Minibinder variants against ribosomal protein uL13

The binder covered a largely helical surface of large ribosomal subunit protein uL13 from Haloquadratum walsbyi, where nonpolar side chains lay between an acidic stretch and a group of arginines and lysines.

Target sequence: MSLAEFDADVVINAQNCIVGRVASEVAQRALGGETVAIVNVEDAVITGSEEDVMSVYETRSELGSDQGPAYPSRPDGIFKRAVRGMLPYKSDRGREALSNVRTYVGNPYDDDGEAIDGTTLDRLSNIKFLSLGEVSANLGATVTW

Starting binder, 86 residues: DLFLFKELVKFMKERLGDDLEAALRSFFDKYMKGDLNPADFFIKYFGNDEETDEKLFQFALLMDRVDELDEDDDPISFEEFMALLQ

Computed backbone of the complex, before any changes:
Amino acid sequence: MSLAEFDADVVINAQNCIVGRVASEVAQRALGGETVAIVNVEDAVITGSEEDVMSVYETRSELGSDQGPAYPSRPDGIFKRAVRGMLPYKSDRGREALSNVRTYVGNPYDDDGEAIDGTTLDRLSNIKFLSLGEVSANLGATVTW
Amino acid sequence: DLFLFKELVKFMKERLGDDLEAALRSFFDKYMKGDLNPADFFIKYFGNDEETDEKLFQFALLMDRVDELDEDDDPISFEEFMALLQ
């Protein structure tokens, strides 16, 4: 029995998948009308050195930013914002598409989910990456994964 | 905010040079009309390789920030968009 309240048409397993690629593919599916659950997002990866990956967050911390809401610090929030950035959010279709996507730490479904072809890290060797869980921990989130 | 995207800007300038601002203006105009997906633009103009994978995430965060600043009664201008990249 699934513990998830969101009835998804497809369960996508993000473990060892590249966040930006998955987010782009999921955005396209959601625009097409699918409801998508993305699971195990703490194990999704961002390629690059730790310095490069974390560079987008440095200025906020150092300046004590007050330019609106803080970035989400949990892996599921971070991933969902990446999906939002890949949608034509100005349109009603883009806004509706976002409501059809949910991201999860862990997997609340009975379905293990499938990785999207072309998004997996296992075809690459000797590259640097951080998991989204590591990014989240660097941002000070309480680690529950 | 300007320091959030320094590496992304460096990457985009390396790939497009002097053509970058014109490409971003064309993208921005179409995006604000709902006509263009950000990922399609980024991959088309900057390639489909491992370095692009890293920067694609940063571009998604940029566009998420644009979406936060863009209000129905106070839409973000191109000048404001470019200021995020400074």

All structures and effects on binding described here came from computation, not from experiment. Each candidate was built from and compared with the baseline, the best design up to that point, and its mutations were carried forward only where stated.

1. N37Y+D70Q left predicted binding about the same. In a binder loop, Tyr37 lay against target Leu31 and Pro88 and hydrogen-bonded to Arg93, where asparagine had only grazed the surface. Binder Gln70 stayed against target Lys90 but lost the aspartate's salt bridge, so a gain and a loss may have cancelled.

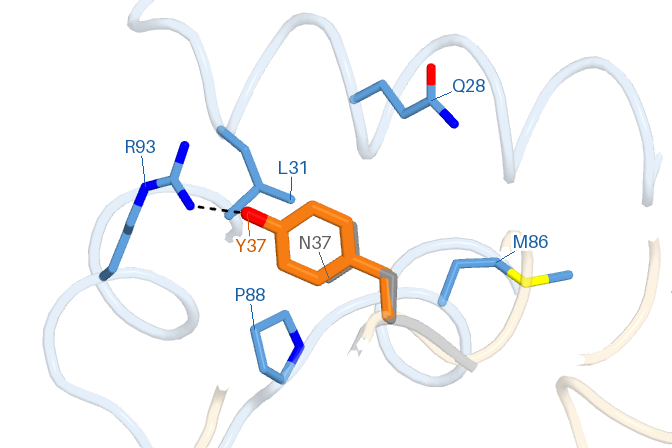
N37Y, with the old side chain gray, the new one orange, and target Gln28, Leu31, Met86, Pro88 and Arg93 blue. Throughout, dashed lines are the polar contacts of just the one model drawn; a bond that most other predictions lack is treated as absent in the text.

2. With A39Q+D64R+D67Y, predicted binding was far weaker. Binder Ala39 had rested on target Ser24 and Met86, Asp67 on target Tyr89, and Asp64 had formed salt bridges with target Arg81 and Arg84. An arginine facing those two plausibly caused repulsion, but the new complex could not be modelled reliably, and no single mutation could be blamed.

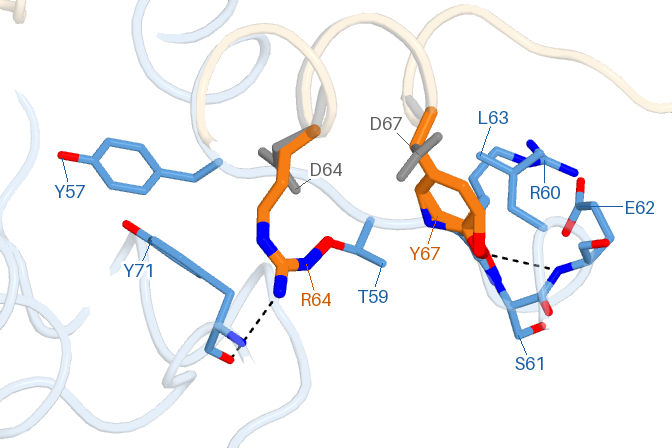
D64R+D67Y, with the old binder laid onto the new pose, and target Tyr57, Arg60, Glu62 and Tyr71.

3. N48T+M63Q made no clear difference to predicted binding. Binder Thr48 kept a hydrogen bond to target Arg21, now through its backbone, and Gln63 covered target Gly85 as methionine had.

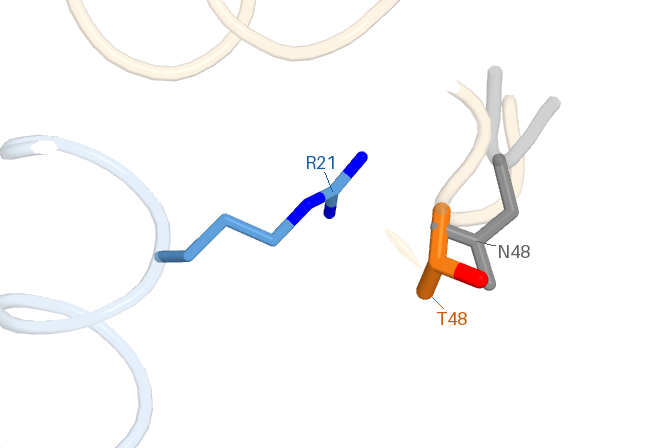
N48T with target Arg21.

4. For N37Y alone, predicted binding was essentially unchanged. The tyrosine again reached target Leu31, Pro88 and Arg93, and also Gln28. These added contacts brought no evident benefit, which made cancellation a less likely explanation for candidate 1.

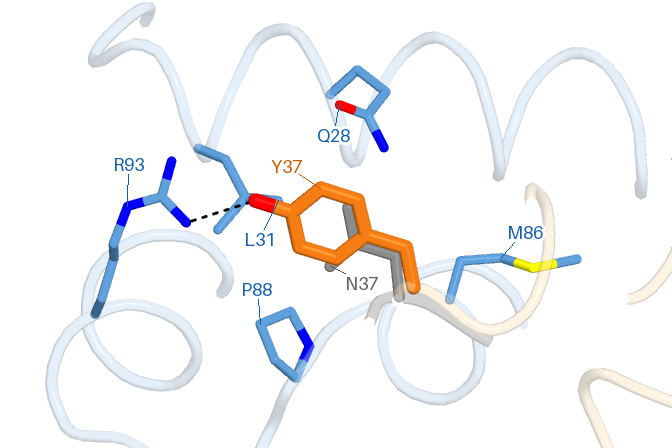
N37Y with target Gln28, Leu31, Pro88 and Arg93.

5. F3P had little effect on predicted binding. In this baseline, neither phenylalanine nor proline made lasting contact with the target from that spot in the binder's N-terminal loop.

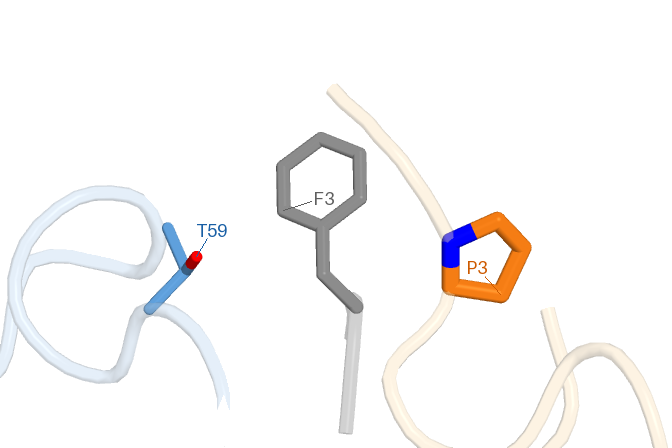
F3P with target Thr59.

6. Predicted binding held level with Q58F+L61V, both in the binder's fourth helix. Phe58 extended glutamine's contact with target Val56 to Asp52 and Val53, while the smaller binder Val61 still reached Val56. Losses elsewhere, including a hydrogen bond to target Thr47, may have offset the ring's wider coverage.

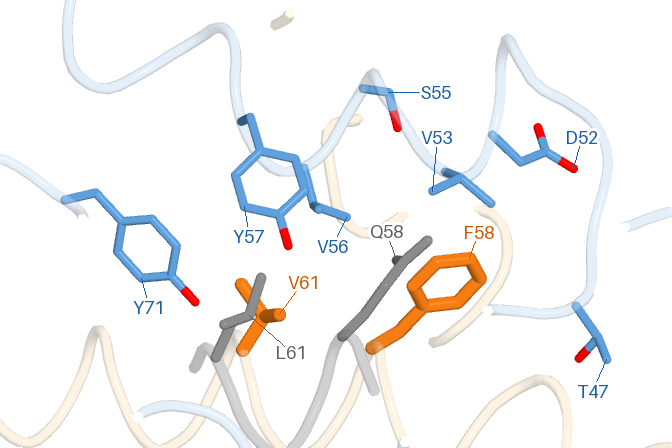
Q58F+L61V with target Asp52, Val53 and Val56.

7. F3R+E7K+D64A roughly matched the baseline in predicted binding. In the binder's first helix, Lys7 turned a like-charge pairing with target Asp52 into a salt bridge, while binder Arg3 found no steady partner. Ala64 still touched target Arg81 but gave up the bridges to Arg81 and Arg84, so the charge changes may have balanced.

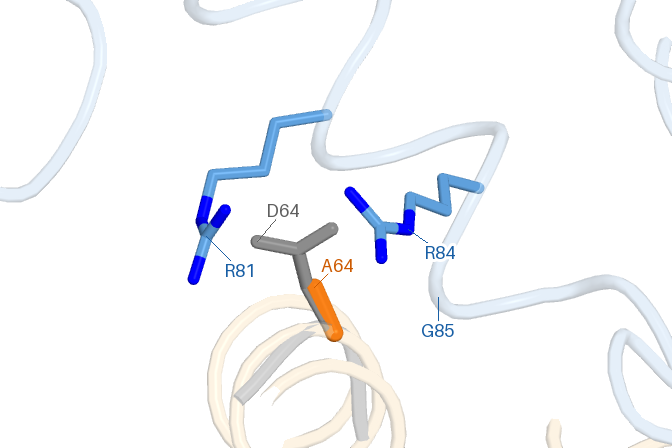
D64A with target Arg81, Arg84 and Gly85.

8. N37S+P38Q made predicted binding far weaker. Ser37, like asparagine, only brushed the target. Pro38, at the start of the binder's third helix, had rested on target Met86; glutamine kept that contact and hydrogen-bonded to the backbone of target Gly85, but binder Ala39 lost touch with Met86. Proline's rigidity may have positioned this helix, although neither mutation was tried alone.

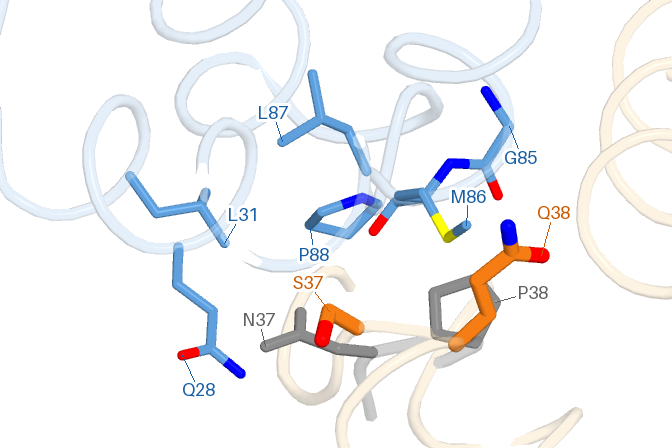
N37S+P38Q with target Leu31, Gly85, Met86 and Pro88.

9. E54Q gave stronger predicted binding and became the baseline. In the binder's fourth helix, Gln54 kept the backbone hydrogen bond to target Thr47 while removing a negative charge near target Asp52. Elsewhere, binder Leu61 gained contact with target Tyr57, and binder Glu7 no longer sat near Asp52. Reduced repulsion may have helped in this particular setting, without being a general rule for the position.

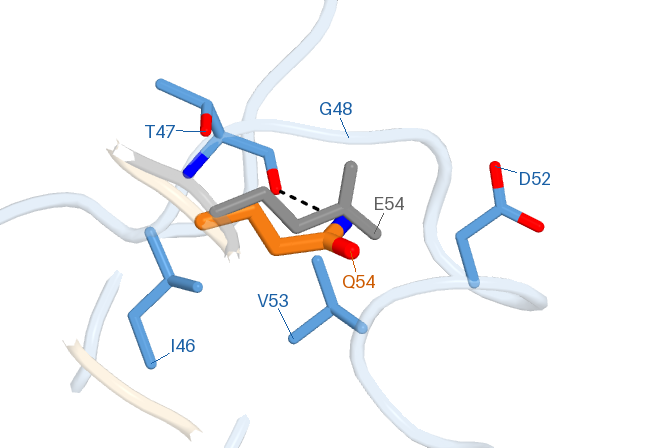
E54Q with target Thr47, Gly48 and Asp52.

10. Predicted binding was slightly weaker with F3M+E7Y. Binder Phe3 had by now settled against target Val56, Tyr57 and Tyr71, and methionine failed to reach Tyr71. Binder Tyr7 gained a hydrogen bond to target Glu51, but binder Leu4 lost its backbone bond to Val56. A looser N-terminal loop may have outweighed the gain.

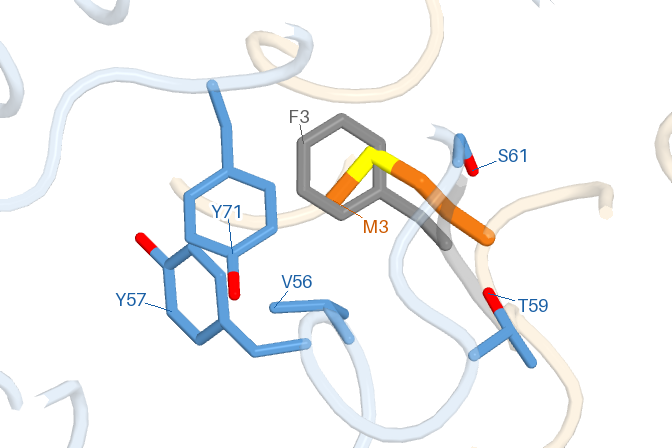
F3M with target Val56, Tyr57 and Tyr71.

11. D1Q+L4D made predicted binding slightly stronger, and both mutations were kept. Binder Gln1 hardly met the target. Asp4 retained the backbone hydrogen bond to target Val56, but traded leucine's contacts with target Glu58 and Thr59 for a like charge near Glu58. The contacts did not explain the improvement.

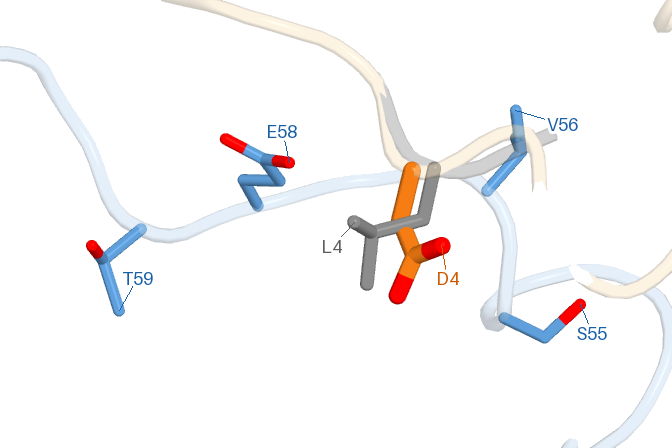
L4D with target Val56, Glu58 and Thr59.

12. With D67A+D72E, predicted binding was stronger, and the pair entered the baseline. Ala67, late in the binder's fourth helix, kept the contact with target Tyr89 and added Arg84. Binder Glu72 had no steady partner, where aspartate had skimmed target Arg95. Alanine favors helices and is easier to bury than aspartate, which may have helped, though its effect was not isolated.

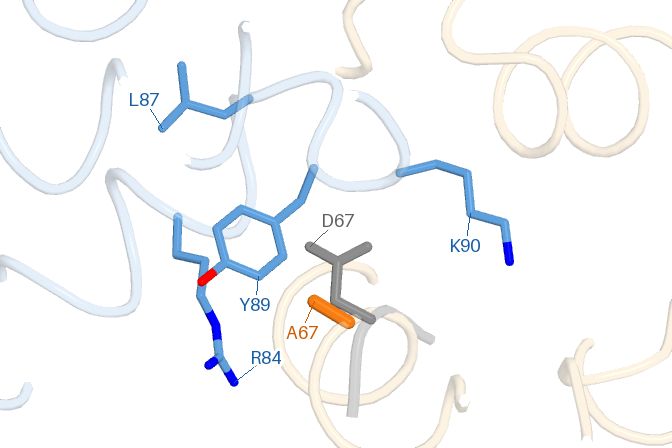
D67A with target Arg84 and Tyr89.

13. E68D left predicted binding about where it was. The shorter acid preserved both salt bridges to target Arg81 and Arg84, suggesting that side-chain length mattered little here.

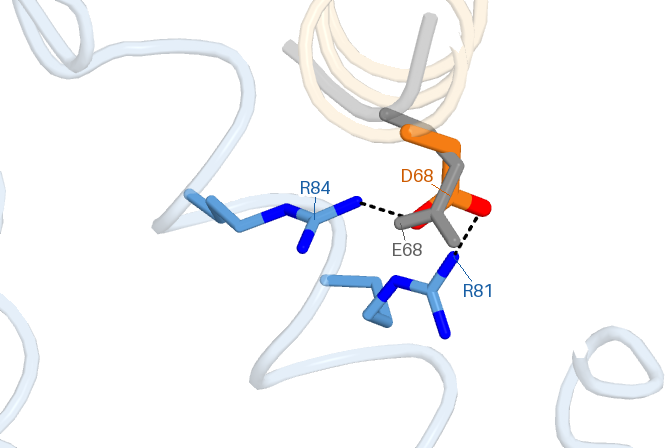
E68D with target Arg81 and Arg84.

14. N37T+Q54I produced no clear shift in predicted binding. Binder Thr37 sat more closely on target Pro88. Ile54 exchanged glutamine's hydrogen bond to the backbone of target Thr47 for contact with Asp52 and Val53, possibly an even trade.

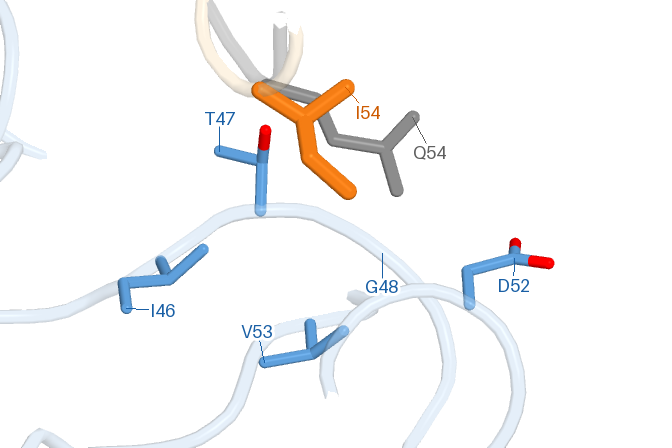
Q54I with target Thr47, Asp52 and Val53.

15. Predicted binding was about the same after G34Y+D64Y. Tyr34, in a binder loop, found no lasting contact. Tyr64 lost the aspartate's salt bridges but lay against target Arg81 and Arg84 and hydrogen-bonded to Arg81. Aromatic rings pair well with arginine, which may have compensated.

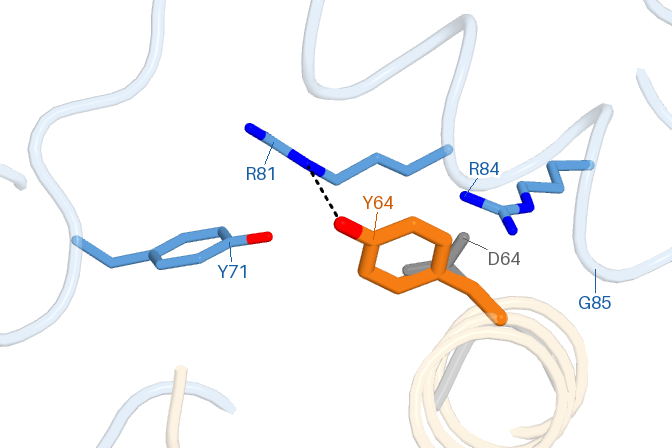
D64Y with target Arg81 and Arg84.

16. A39L+D49S+E50P yielded slightly stronger predicted binding and was carried forward. In the binder's third helix, Leu39 kept target Ser24 and reached Gln28 in place of Met86. Binder Ser49 and Pro50 only grazed target Arg21, and the former glutamate's contacts with target Leu124, Ser125 and Ile127 disappeared. Leucine's bulk or a proline stiffening the start of the fourth helix could have contributed.

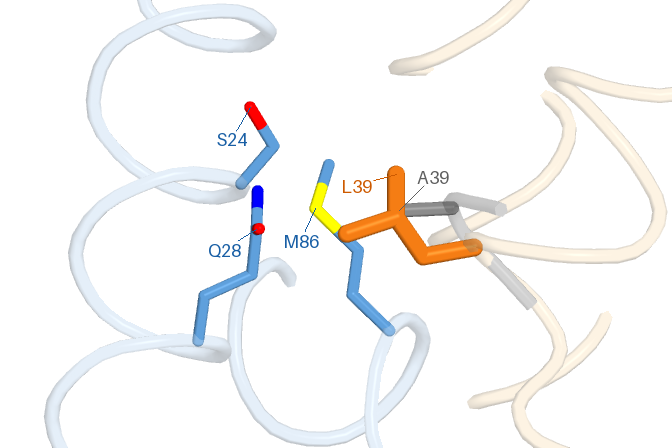
A39L with target Ser24, Gln28 and Met86.

17. F3P+Q54V led to weaker predicted binding. Binder Pro3 touched target Tyr71 but lost Val56 and Tyr57, while Val54 met target Ile46 and lost the hydrogen bond to Thr47. Unlike in candidate 5, proline displaced a well-seated ring, a plausible cost, though valine may have shared the responsibility.

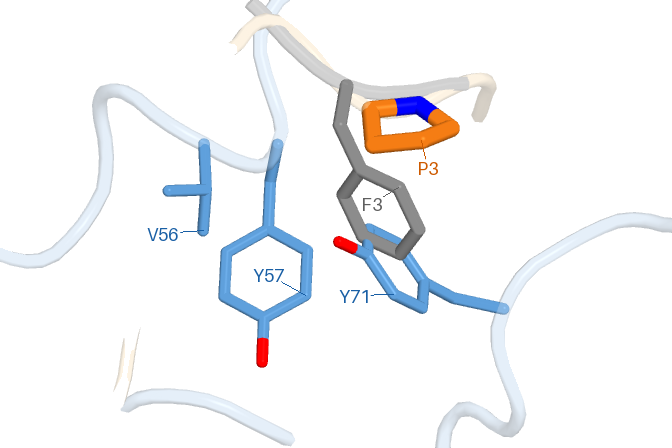
F3P with target Val56, Tyr57 and Tyr71.

18. L39I+L61V scarcely altered predicted binding. Binder Ile39 stayed on target Ser24 and swapped Gln28 for Met86. Binder Val61 kept target Val56 but fell short of Tyr57 and Tyr71; new hydrogen bonds elsewhere, to target Ser55 and Pro69, may have made up for that.

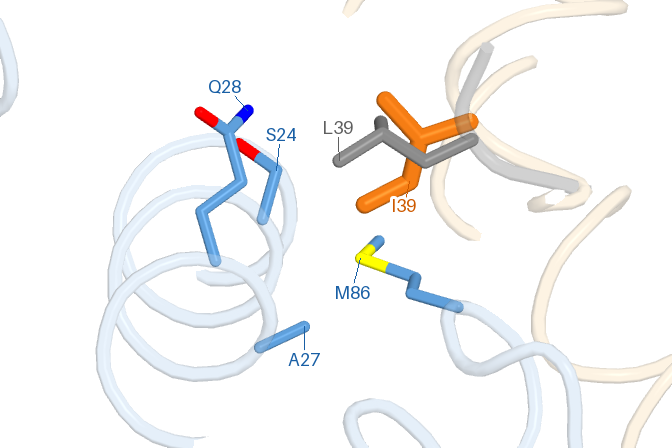
L39I with target Ser24, Gln28 and Met86.

19. Q54E kept predicted binding near the baseline. The restored glutamate hydrogen-bonded to both the backbone and side chain of target Thr47 and touched Ile46, without its earlier closeness to Asp52. Set beside candidate 9, this suggested that the cost of the charge depended on where it settled.

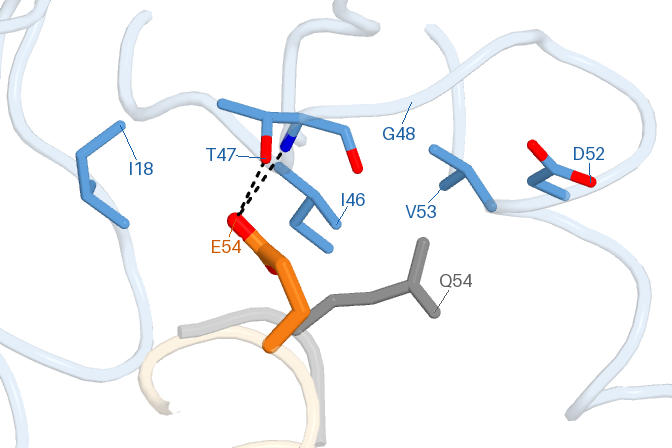
Q54E with target Ile46, Thr47 and Asp52.

The best design was candidate 16, which carried D1Q+L4D+A39L+D49S+E50P+E54Q+D67A+D72E. Its predicted binding was far stronger than the starting binder's, and its interface was modelled with confidence.

Final sequence: QLFDFKELVKFMKERLGDDLEAALRSFFDKYMKGDLNPLDFFIKYFGNSPETDQKLFQFALLMDRVAELDEEDDPISFEEFMALLQ

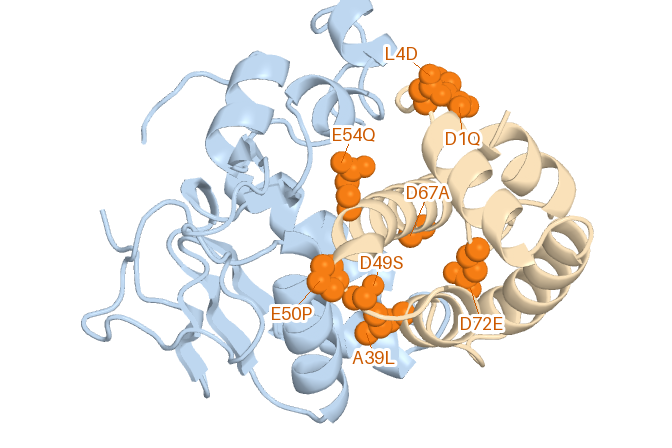
The final complex, with the target pale blue, the binder pale orange, and side chains that differ from the start as orange spheres.

The predictions favored an interface built on the binder's fourth helix. Its Phe57 lay among target Val19, Ile46, Ile78 and Ala82, its Leu56 and Ala60 covered target Met86, and its Asp53 paired with target Arg21. These four were never mutated, so their importance was inferred from contacts alone. Along the same helix, the predictions favored glutamine at 54, depending on context, an aliphatic residue at 61 and, as part of a pair, alanine at 67. Acids at 64 and 68 complemented target Arg81 and Arg84, although combinations with alanine or tyrosine at 64 were tolerated.

Elsewhere on the binder, the favored designs had phenylalanine at 3 against target Val56, Tyr57 and Tyr71, proline at 38, and a nonpolar side chain at 39. Added bulk at 37 brought no predicted gain. The changes to avoid, each seen to hurt only alongside other mutations, were a positive charge at 64, the loss of Pro38, and the replacement of Phe3 once it was seated on the target.